# Mutating an antibody Fv against a bacterial DUF302 protein

The surface that this binder covers on its target, a bacterial DUF302 domain-containing protein, is largely helical. A helix near the N-terminus runs into a short loop and a strand, and helical segments from farther along the chain complete the patch. Charged side chains are plentiful here, with nonpolar ones among them.

Target sequence: MKAELPLTFGEALERVKRALLEQGFGTLTEVDVRAVLKEKLGMEFRRYAILGACNPRLSSRALAADLEAGLVLPCNVVVYEEGEKTVLLIADPETMMAPLGKPELDAVAREAKARLERVVAGLGS

Starting antibody Fv: VH: QVQLVQSGAEVKKPGASVKVSCKASGYNFTDYLTHWVRQAPGQGLEWMGYIYAKEGFIKYNEKFRGKATMTSDTSASTAYMELSSLRSDDTAVYYCARQLIEDLTLDYWGQGTTVTVSS VL: DIVMTQSPSTLSASVGDRVTITCKASQDISKGLAWYQQKPGKAPKLLISDADELESGVPSRFSGSGSGTEFTLTISSLQPDDFATYFCQQYPSSLKTFGQGTKLEIK

Structure prediction before any mutation:
Amino acid sequence: MKAELPLTFGEALERVKRALLEQGFGTLTEVDVRAVLKEKLGMEFRRYAILGACNPRLSSRALAADLEAGLVLPCNVVVYEEGEKTVLLIADPETMMAPLGKPELDAVAREAKARLERVVAGLGS
Amino acid sequence: QVQLVQSGAEVKKPGASVKVSCKASGYNFTDYLTHWVRQAPGQGLEWMGYIYAKEGFIKYNEKFRGKATMTSDTSASTAYMELSSLRSDDTAVYYCARQLIEDLTLDYWGQGTTVTVSS
Amino acid sequence: DIVMTQSPSTLSASVGDRVTITCKASQDISKGLAWYQQKPGKAPKLLISDADELESGVPSRFSGSGSGTEFTLTISSLQPDDFATYFCQQYPSSLKTFGQGTKLEIK
Repeated sequence: MKAELPLTFGEALERVKRALLEQGFGTLTEVDVRAVLKEKLGMEFRRYAILGACNPRLSSRALAADLEAGLVLPCNVVVYEEGEKTVLLIADPETMMAPLGKPELDAVAREAKARLERVVAGLGS
Repeated sequence: QVQLVQSGAEVKKPGASVKVSCKASGYNFTDYLTHWVRQAPGQGLEWMGYIYAKEGFIKYNEKFRGKATMTSDTSASTAYMELSSLRSDDTAVYYCARQLIEDLTLDYWGQGTTVTVSS
Repeated sequence: DIVMTQSPSTLSASVGDRVTITCKASQDISKGLAWYQQKPGKAPKLLISDADELESGVPSRFSGSGSGTEFTLTISSLQPDDFATYFCQQYPSSLKTFGQGTKLEIK
């Protein structure tokens, strides 16, 4: 799932976290990729954040069905600067969980996707 | 053990302001949203907005933008709502309520604060 | 805005009756609906989340059903303690809205 936001990176990051929260996803992790690349490699990079979005009830159902679901949890949400706009990427839970092949994961992925589609819709294009 | 305790009833004149408090206990205040809901006499429930202290997020129902100001004091585990330029139609019971993130519902409510605006 | 419409506005029933309250959403909200009970002079109390999930400590005579745009709250055998006003609320939208309420009066 992808959207372009007519917002600065900082504004977009705040709006994305708020939209996730309103759909039941807390932000468990946040990686500042620009800061990490500068610190570890001395590399300049655009502003780029990777968020680990989590709904504990959905995650616990996924892990109860298959412990290997941890390979695709929490749901990755990416926000990066592109010129005067900011790009949002959200991993599709159905695509990410499908290779695990567990029927119980289909229902969890479908619910997670429906909520994340509302996140994108709430932010516009 | 989860509890939200609101400040006492207020009687105000038109044009005044009032600040209602909502003290949380039995949970980590910053990990939850605190919502405000009003109920005019004999009327239904009307959502006013929320505050989420962990990220500094505040959202208003547009109907109350400019009328209501929501703040918090994290060290006191307390949410506040200030109503400005009071009119008689601001007379209502004002509730705070907690949202558990994953459930999206209002699972615990304060006892309500009656605000009466009369001349 | 998602408009929540409850019916009836007032319902009179006797102890032991089965009662049904309906709530209609102006657009598809999937199962994103809660039911609250409010007694006179008291704060609302959450009864049901996700249209049909009963909250802890809520008597089993309460049940919810529905998905999409039409939802029901059912009390299978009305008790004196159930005299109250009942509200539905949708939460998939960022603008939270409540139904106008159904006042349940015991004959």

Every structure and every verdict on binding here comes from prediction, not measurement. Numbering is sequential along each chain. Binder residues are marked VH or VL, and unmarked residues belong to the target. Each mutant is made from, and compared with, the best design so far, called the parent.

## VH Tyr52→Leu + VH Glu102→Leu

Leucine replaces an aromatic residue in CDR-H2 and an acid in CDR-H3. The starting design cannot be placed reliably on the target, so what they touch is unknown. Introduced into the parent, the pair produces a predicted loss in binding. The mutant has no dependable placement either, which leaves the loss unexplained, and it is set aside.

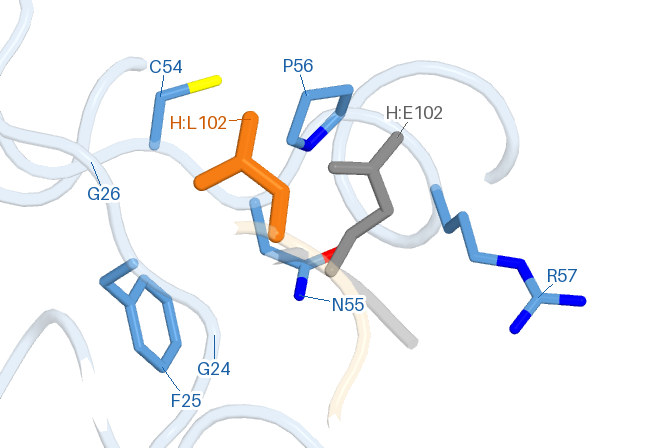
VH Glu102→Leu is shown with the old side chain in gray, the new one in orange, and target residues including Gly24, Asn55, Pro56 and Arg57 in blue. Here and below, any dashes link polar atoms that lie close in one sampled model; the description keeps to bonds found in a majority of the models.

## VH Asp103→Tyr

A small CDR-H3 acid, its partners unknown, becomes a large neutral aromatic. With this mutation, binding is expected to decrease relative to the parent. No trustworthy contacts emerge, but a single change allows a modest inference: the position may prefer negative charge, small size or both. The aspartate stays.

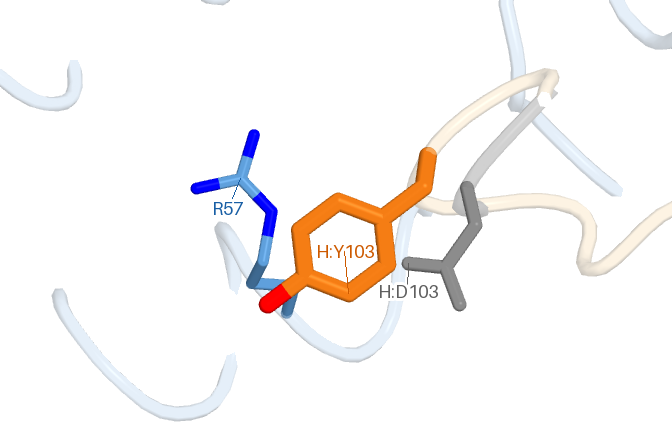
VH Asp103→Tyr is shown with target Arg57.

## VH Tyr50→Asp + VH Asp103→Ala

CDR-H2 trades a ring for an acid while CDR-H3 gives up an acid, and neither old residue has assignable contacts. The predicted effect is unfavorable for binding. The mutant's position on the target is also uncertain, so the cost could lie in either mutation. Neither is kept.

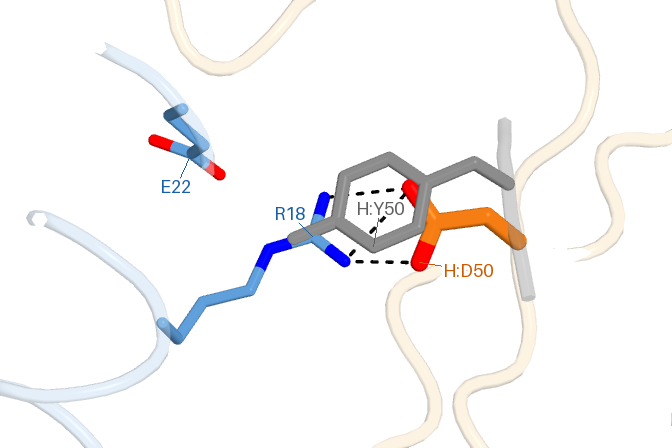
VH Tyr50→Asp is shown with target Arg18 and Glu22.

## VH Tyr50→Arg + VL Pro92→Ala

The same tyrosine now becomes a cation, and a CDR-L3 proline becomes the more flexible alanine. Their original partners are undefined. According to the prediction, the pair makes the binder worse at holding the target. There is no credible arrangement from which to read a cause, and the parent stands.

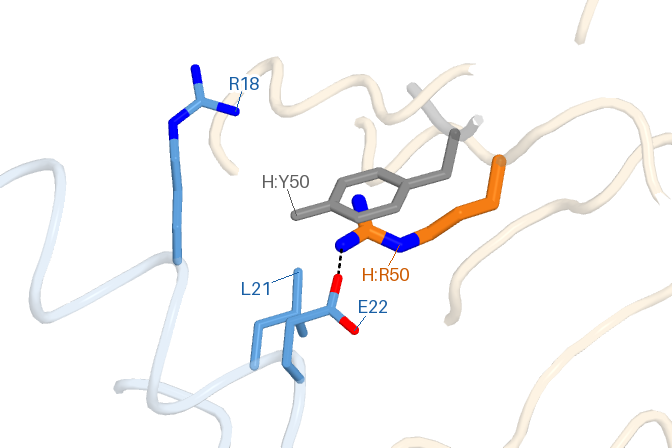
VH Tyr50→Arg is shown with target Arg18, Leu21 and Glu22.

## VH Glu102→Tyr + VH Leu104→Val

Both mutations fall in CDR-H3, whose contacts are unresolved: one swaps an acid for a ring, and the other shortens a nonpolar side chain. Under this pair, computed affinity goes down. The modelled complex is too uncertain to say why, and both are dropped.

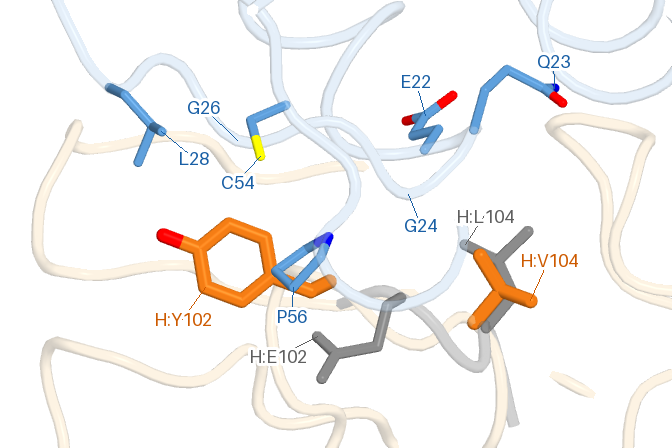
VH Glu102→Tyr + VH Leu104→Val is shown with target residues including Gln23, Gly24 and Pro56.

## VH Phe57→Ser + VH Ile101→Val

A CDR-H2 phenylalanine becomes small and polar, and a CDR-H3 isoleucine loses a methyl group. Neither has known partners. In the parent background, these mutations produce a predicted loss in binding. The mutant does not settle convincingly on the target, and the two effects cannot be separated. The starting design remains the parent.

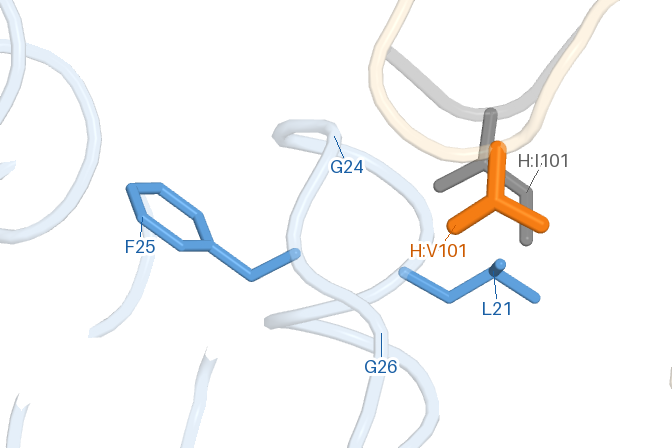
VH Ile101→Val is shown with target Leu21, Gly24, Phe25 and Gly26.

## VH Ile101→Val + VL Gly32→Asp

The same valine now comes with an acid in place of a CDR-L1 glycine, again with no defined contacts beforehand. For this mutant, binding is expected to increase relative to the parent.

The binder now takes up a definite position. VH Val101 rests against target Leu21, and VL Asp32 forms salt bridges with Arg115 and Arg118, though it also lies near the like charge of Glu111. Attraction to the arginines plausibly outweighs that repulsion. Neither mutation is tested alone, so the credit belongs to the pair, and both are carried forward.

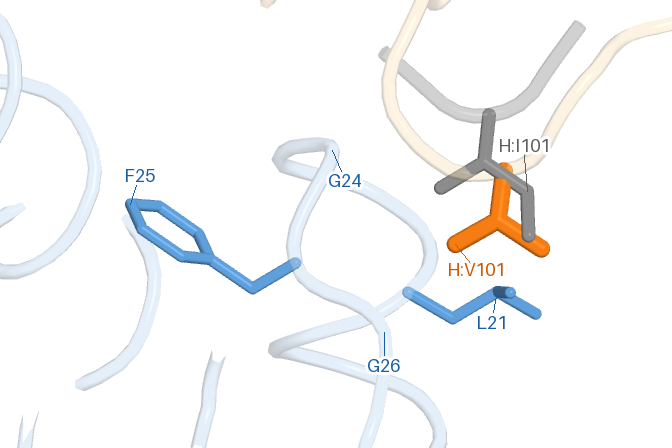
VH Ile101→Val is shown alongside target Leu21, Gly24, Phe25 and Gly26.

## VH Leu104→Gly

In the parent, this CDR-H3 leucine lies against target Gln23 and Gly24, where the helix gives way to the loop. The predicted effect of removing its side chain is strongly unfavorable for binding. The binder can no longer be placed reliably. Glycine probably leaves a gap at the interface and may also loosen CDR-H3. The leucine is retained.

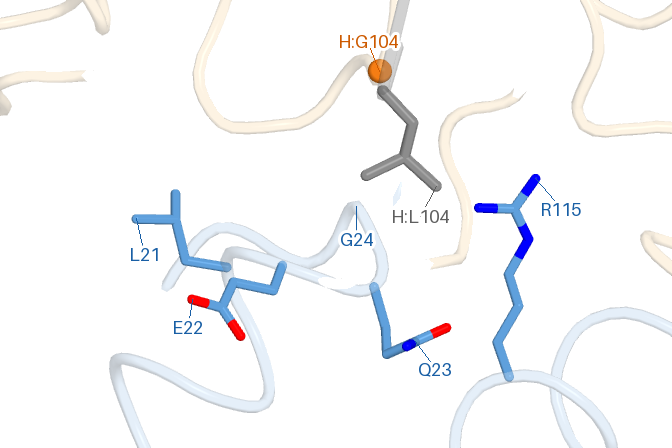
VH Leu104→Gly is shown with target Leu21, Glu22, Gln23, Gly24 and Arg115.

## VH Val101→Asn + VL Asp32→Pro

VH Val101 touches target Leu21, and VL Asp32 pairs with Arg115 and Arg118. According to the prediction, replacing both makes the binder far worse at holding the target, and its defined position is lost. Asparagine brings a polar amide to a nonpolar contact, while proline removes the charge and constrains the backbone. Either could account for the loss, and the parent is unchanged.

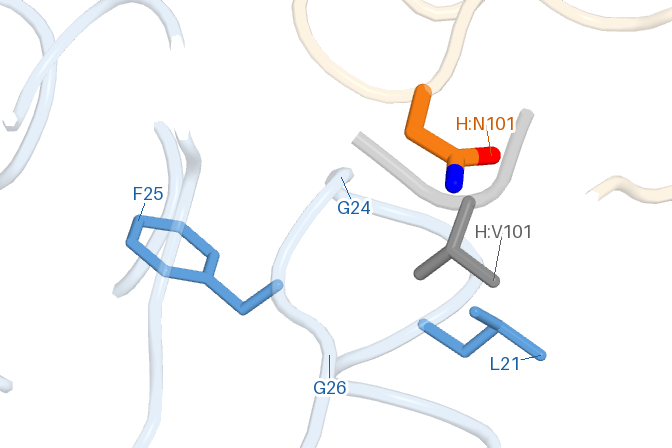
VH Val101→Asn is shown with target Leu21, Gly24, Phe25 and Gly26.

## VH Asp103→Glu + VL Ser49→Asn

VH Asp103 sits against target Arg57 in a salt bridge, and the framework residue VL Ser49 just grazes the same arginine. Under these mutations, modelled affinity goes down. The mutant's placement is uncertain, so new contacts cannot be read. Charge is preserved but both side chains grow, which suggests crowding or poorer geometry around Arg57. Neither mutation is kept.

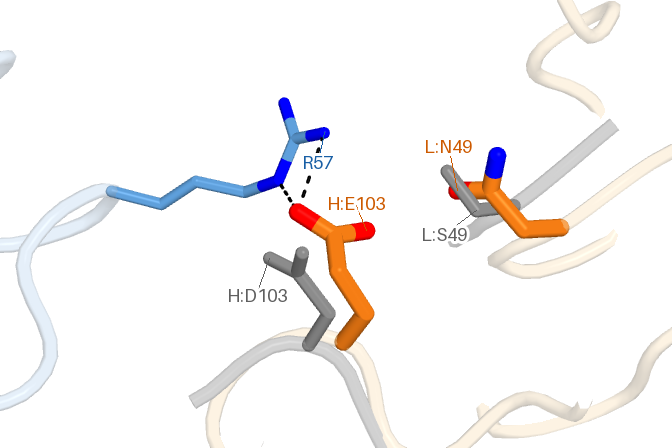
VH Asp103→Glu + VL Ser49→Asn is shown with target Arg57.

## VH Ala53→Pro + VH Phe57→Trp

In CDR-H2, VH Ala53 makes no lasting contact, whereas VH Phe57 lies across target Glu14, Lys17, Arg18 and Leu21. Introduced into the parent, the pair produces essentially no net change in predicted binding.

VH Trp57 covers the same residues and adds a hydrogen bond to Glu14, while VH Pro53 stays uninvolved. Elsewhere, VH Glu102 loses its packing against Asn55, so gain and loss may cancel. The parent is retained.

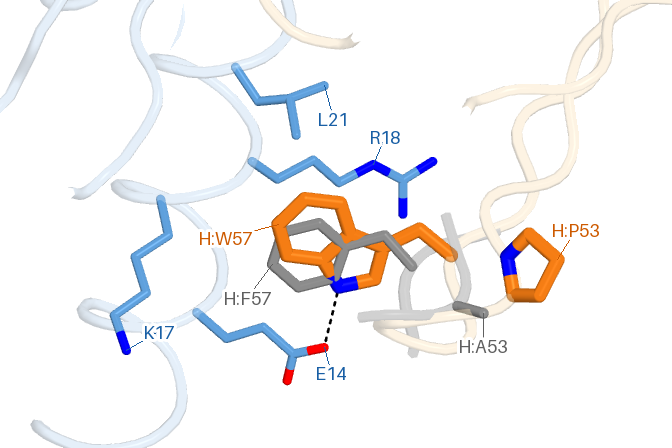
VH Ala53→Pro + VH Phe57→Trp is shown with target Glu14, Lys17, Arg18 and Leu21.

## VL Pro92→Phe + VL Ser94→Gly

In CDR-L3, VL Pro92 makes a backbone hydrogen bond to target Gln23 and leans on Arg118, while VL Ser94 only brushes Glu22. With both replaced, binding is expected to increase.

The new residues keep the same partners, and the differences appear in the other chain. VH Lys59 now meets Glu22 in a salt bridge, and VH Asp103 loses its packing against Arg57 but keeps the charge pairing. A reshaped CDR-L3 may seat the Fv a little differently, although neither mutation can be singled out. Both enter the parent.

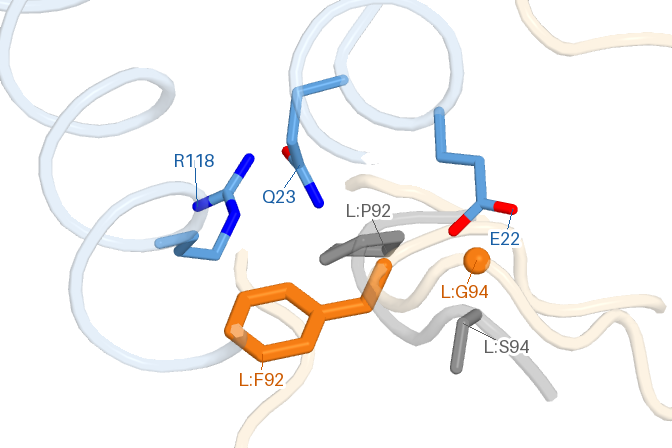
VL Pro92→Phe + VL Ser94→Gly is shown with target Glu22, Gln23 and Arg118.

## VH Tyr50→His + VL Phe92→Gln

VH Tyr50 presses against target Leu21 and Glu22 and hydrogen bonds to the latter. VL Phe92 contacts Gln23 and Arg118. The predicted effect of this pair is strongly unfavorable for binding.

VL Gln92 preserves the contacts at its position, but VH His50 has no steady hold on the target. The shorter histidine probably cannot reach as tyrosine does, though losing the VL ring may also cost something. The mutant is set aside.

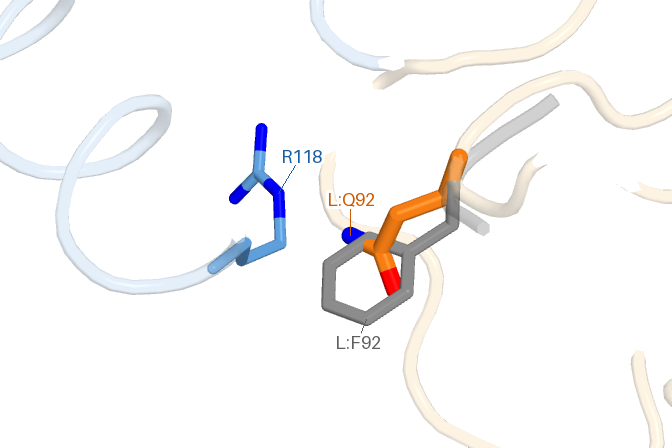
VL Phe92→Gln is shown with target Arg118.

## VH Tyr32→Ala

This CDR-H1 tyrosine has no persistent contact with the target. According to the prediction, trimming it to alanine makes the binder better at holding the target. Alanine makes no steady contact either, so the contacts do not explain the gain. An indirect effect on neighboring loops is possible. The mutation is carried forward.

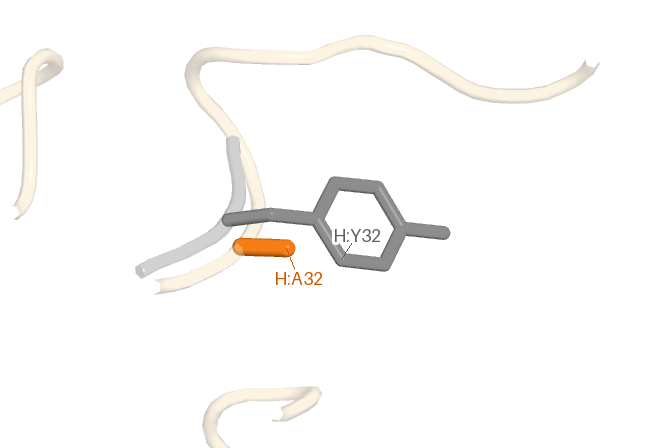
VH Tyr32→Ala is shown, with no target residue near enough to be drawn.

## VH Phe57→Asp + VL Phe92→Ile

In the current parent, VH Phe57 covers target Lys17, Arg18 and Leu21, and VL Phe92 contacts Gln23 and Arg118. Under this pair, predicted affinity goes down sharply.

VL Ile92 keeps its predecessor's partners. VH Asp57 touches Arg18 and forms a salt bridge with it, but no longer reaches Lys17 or Leu21. An exposed ion pair is probably poor compensation for broad aromatic packing, although the VL mutation may contribute. The parent stands.

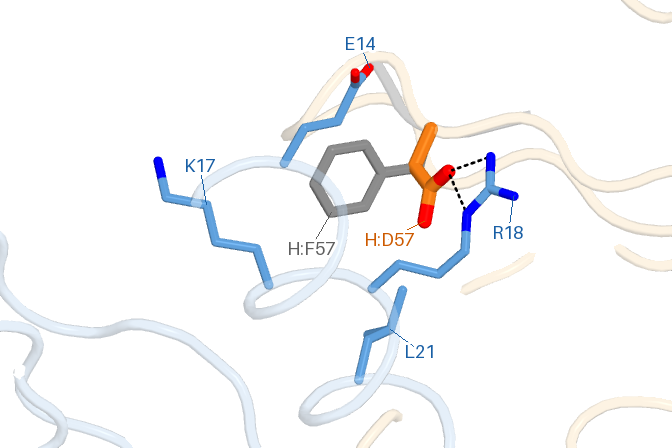
VH Phe57→Asp is shown with target Glu14, Lys17, Arg18 and Leu21.

## The resulting design and what the target wants

The best design carries VH Tyr32→Ala + VH Ile101→Val + VL Gly32→Asp + VL Pro92→Phe + VL Ser94→Gly. It is predicted to bind far better than the starting design, with moderate confidence in the modelled interface.

Final sequence: VH: QVQLVQSGAEVKKPGASVKVSCKASGYNFTDALTHWVRQAPGQGLEWMGYIYAKEGFIKYNEKFRGKATMTSDTSASTAYMELSSLRSDDTAVYYCARQLVEDLTLDYWGQGTTVTVSS VL: DIVMTQSPSTLSASVGDRVTITCKASQDISKDLAWYQQKPGKAPKLLISDADELESGVPSRFSGSGSGTEFTLTISSLQPDDFATYFCQQYFSGLKTFGQGTKLEIK

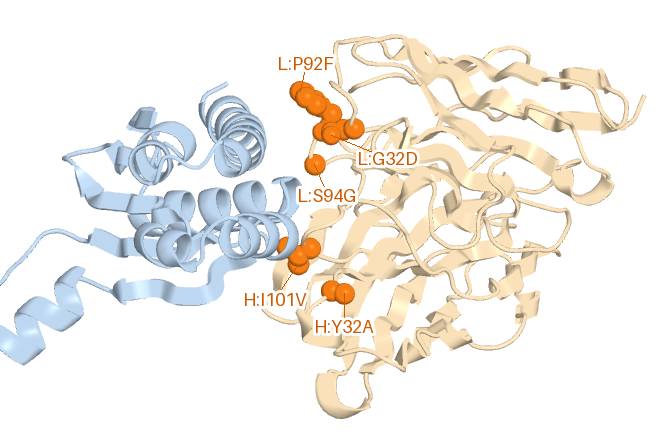
The whole final complex is shown with the target in pale blue, the binder in pale orange, and side chains that differ from the start as orange spheres.

The predictions favor nonpolar and aromatic cover over target Leu21 and the adjoining loop. VH Leu33, VH Tyr50, VH Tyr52, VH Phe57 and VH Val101 gather around Leu21, with the valine also reaching Gly24 and Phe25, and VH Leu104 covers Gln23 and Gly24. VH position 57 appears to suit a large ring, either phenylalanine or tryptophan. VH position 50 appears to suit tyrosine, which can both pack and hydrogen bond to Glu22.

Around this center, the models favor complementary charges: VH Lys59 with Glu22, VH Asp103 with Arg57, and VL Asp32 with Arg118. Backbone hydrogen bonds link VH Ile58 to Arg18, VH Glu102 to Asn55, and VL Phe92 to Gln23. Phenylalanine at VL 92 with glycine at VL 94 is favored as a pair, and alanine is favored over tyrosine at VH 32 despite making no steady contact.

The clearest changes to avoid are glycine at VH 104 and tyrosine at VH 103, each predicted to weaken binding alone. More tentatively, because they come from paired mutations, the predictions argue against replacing VH Tyr50, putting small polar or charged residues over Leu21, removing the acid at VL 32, and enlarging the side chains around Arg57.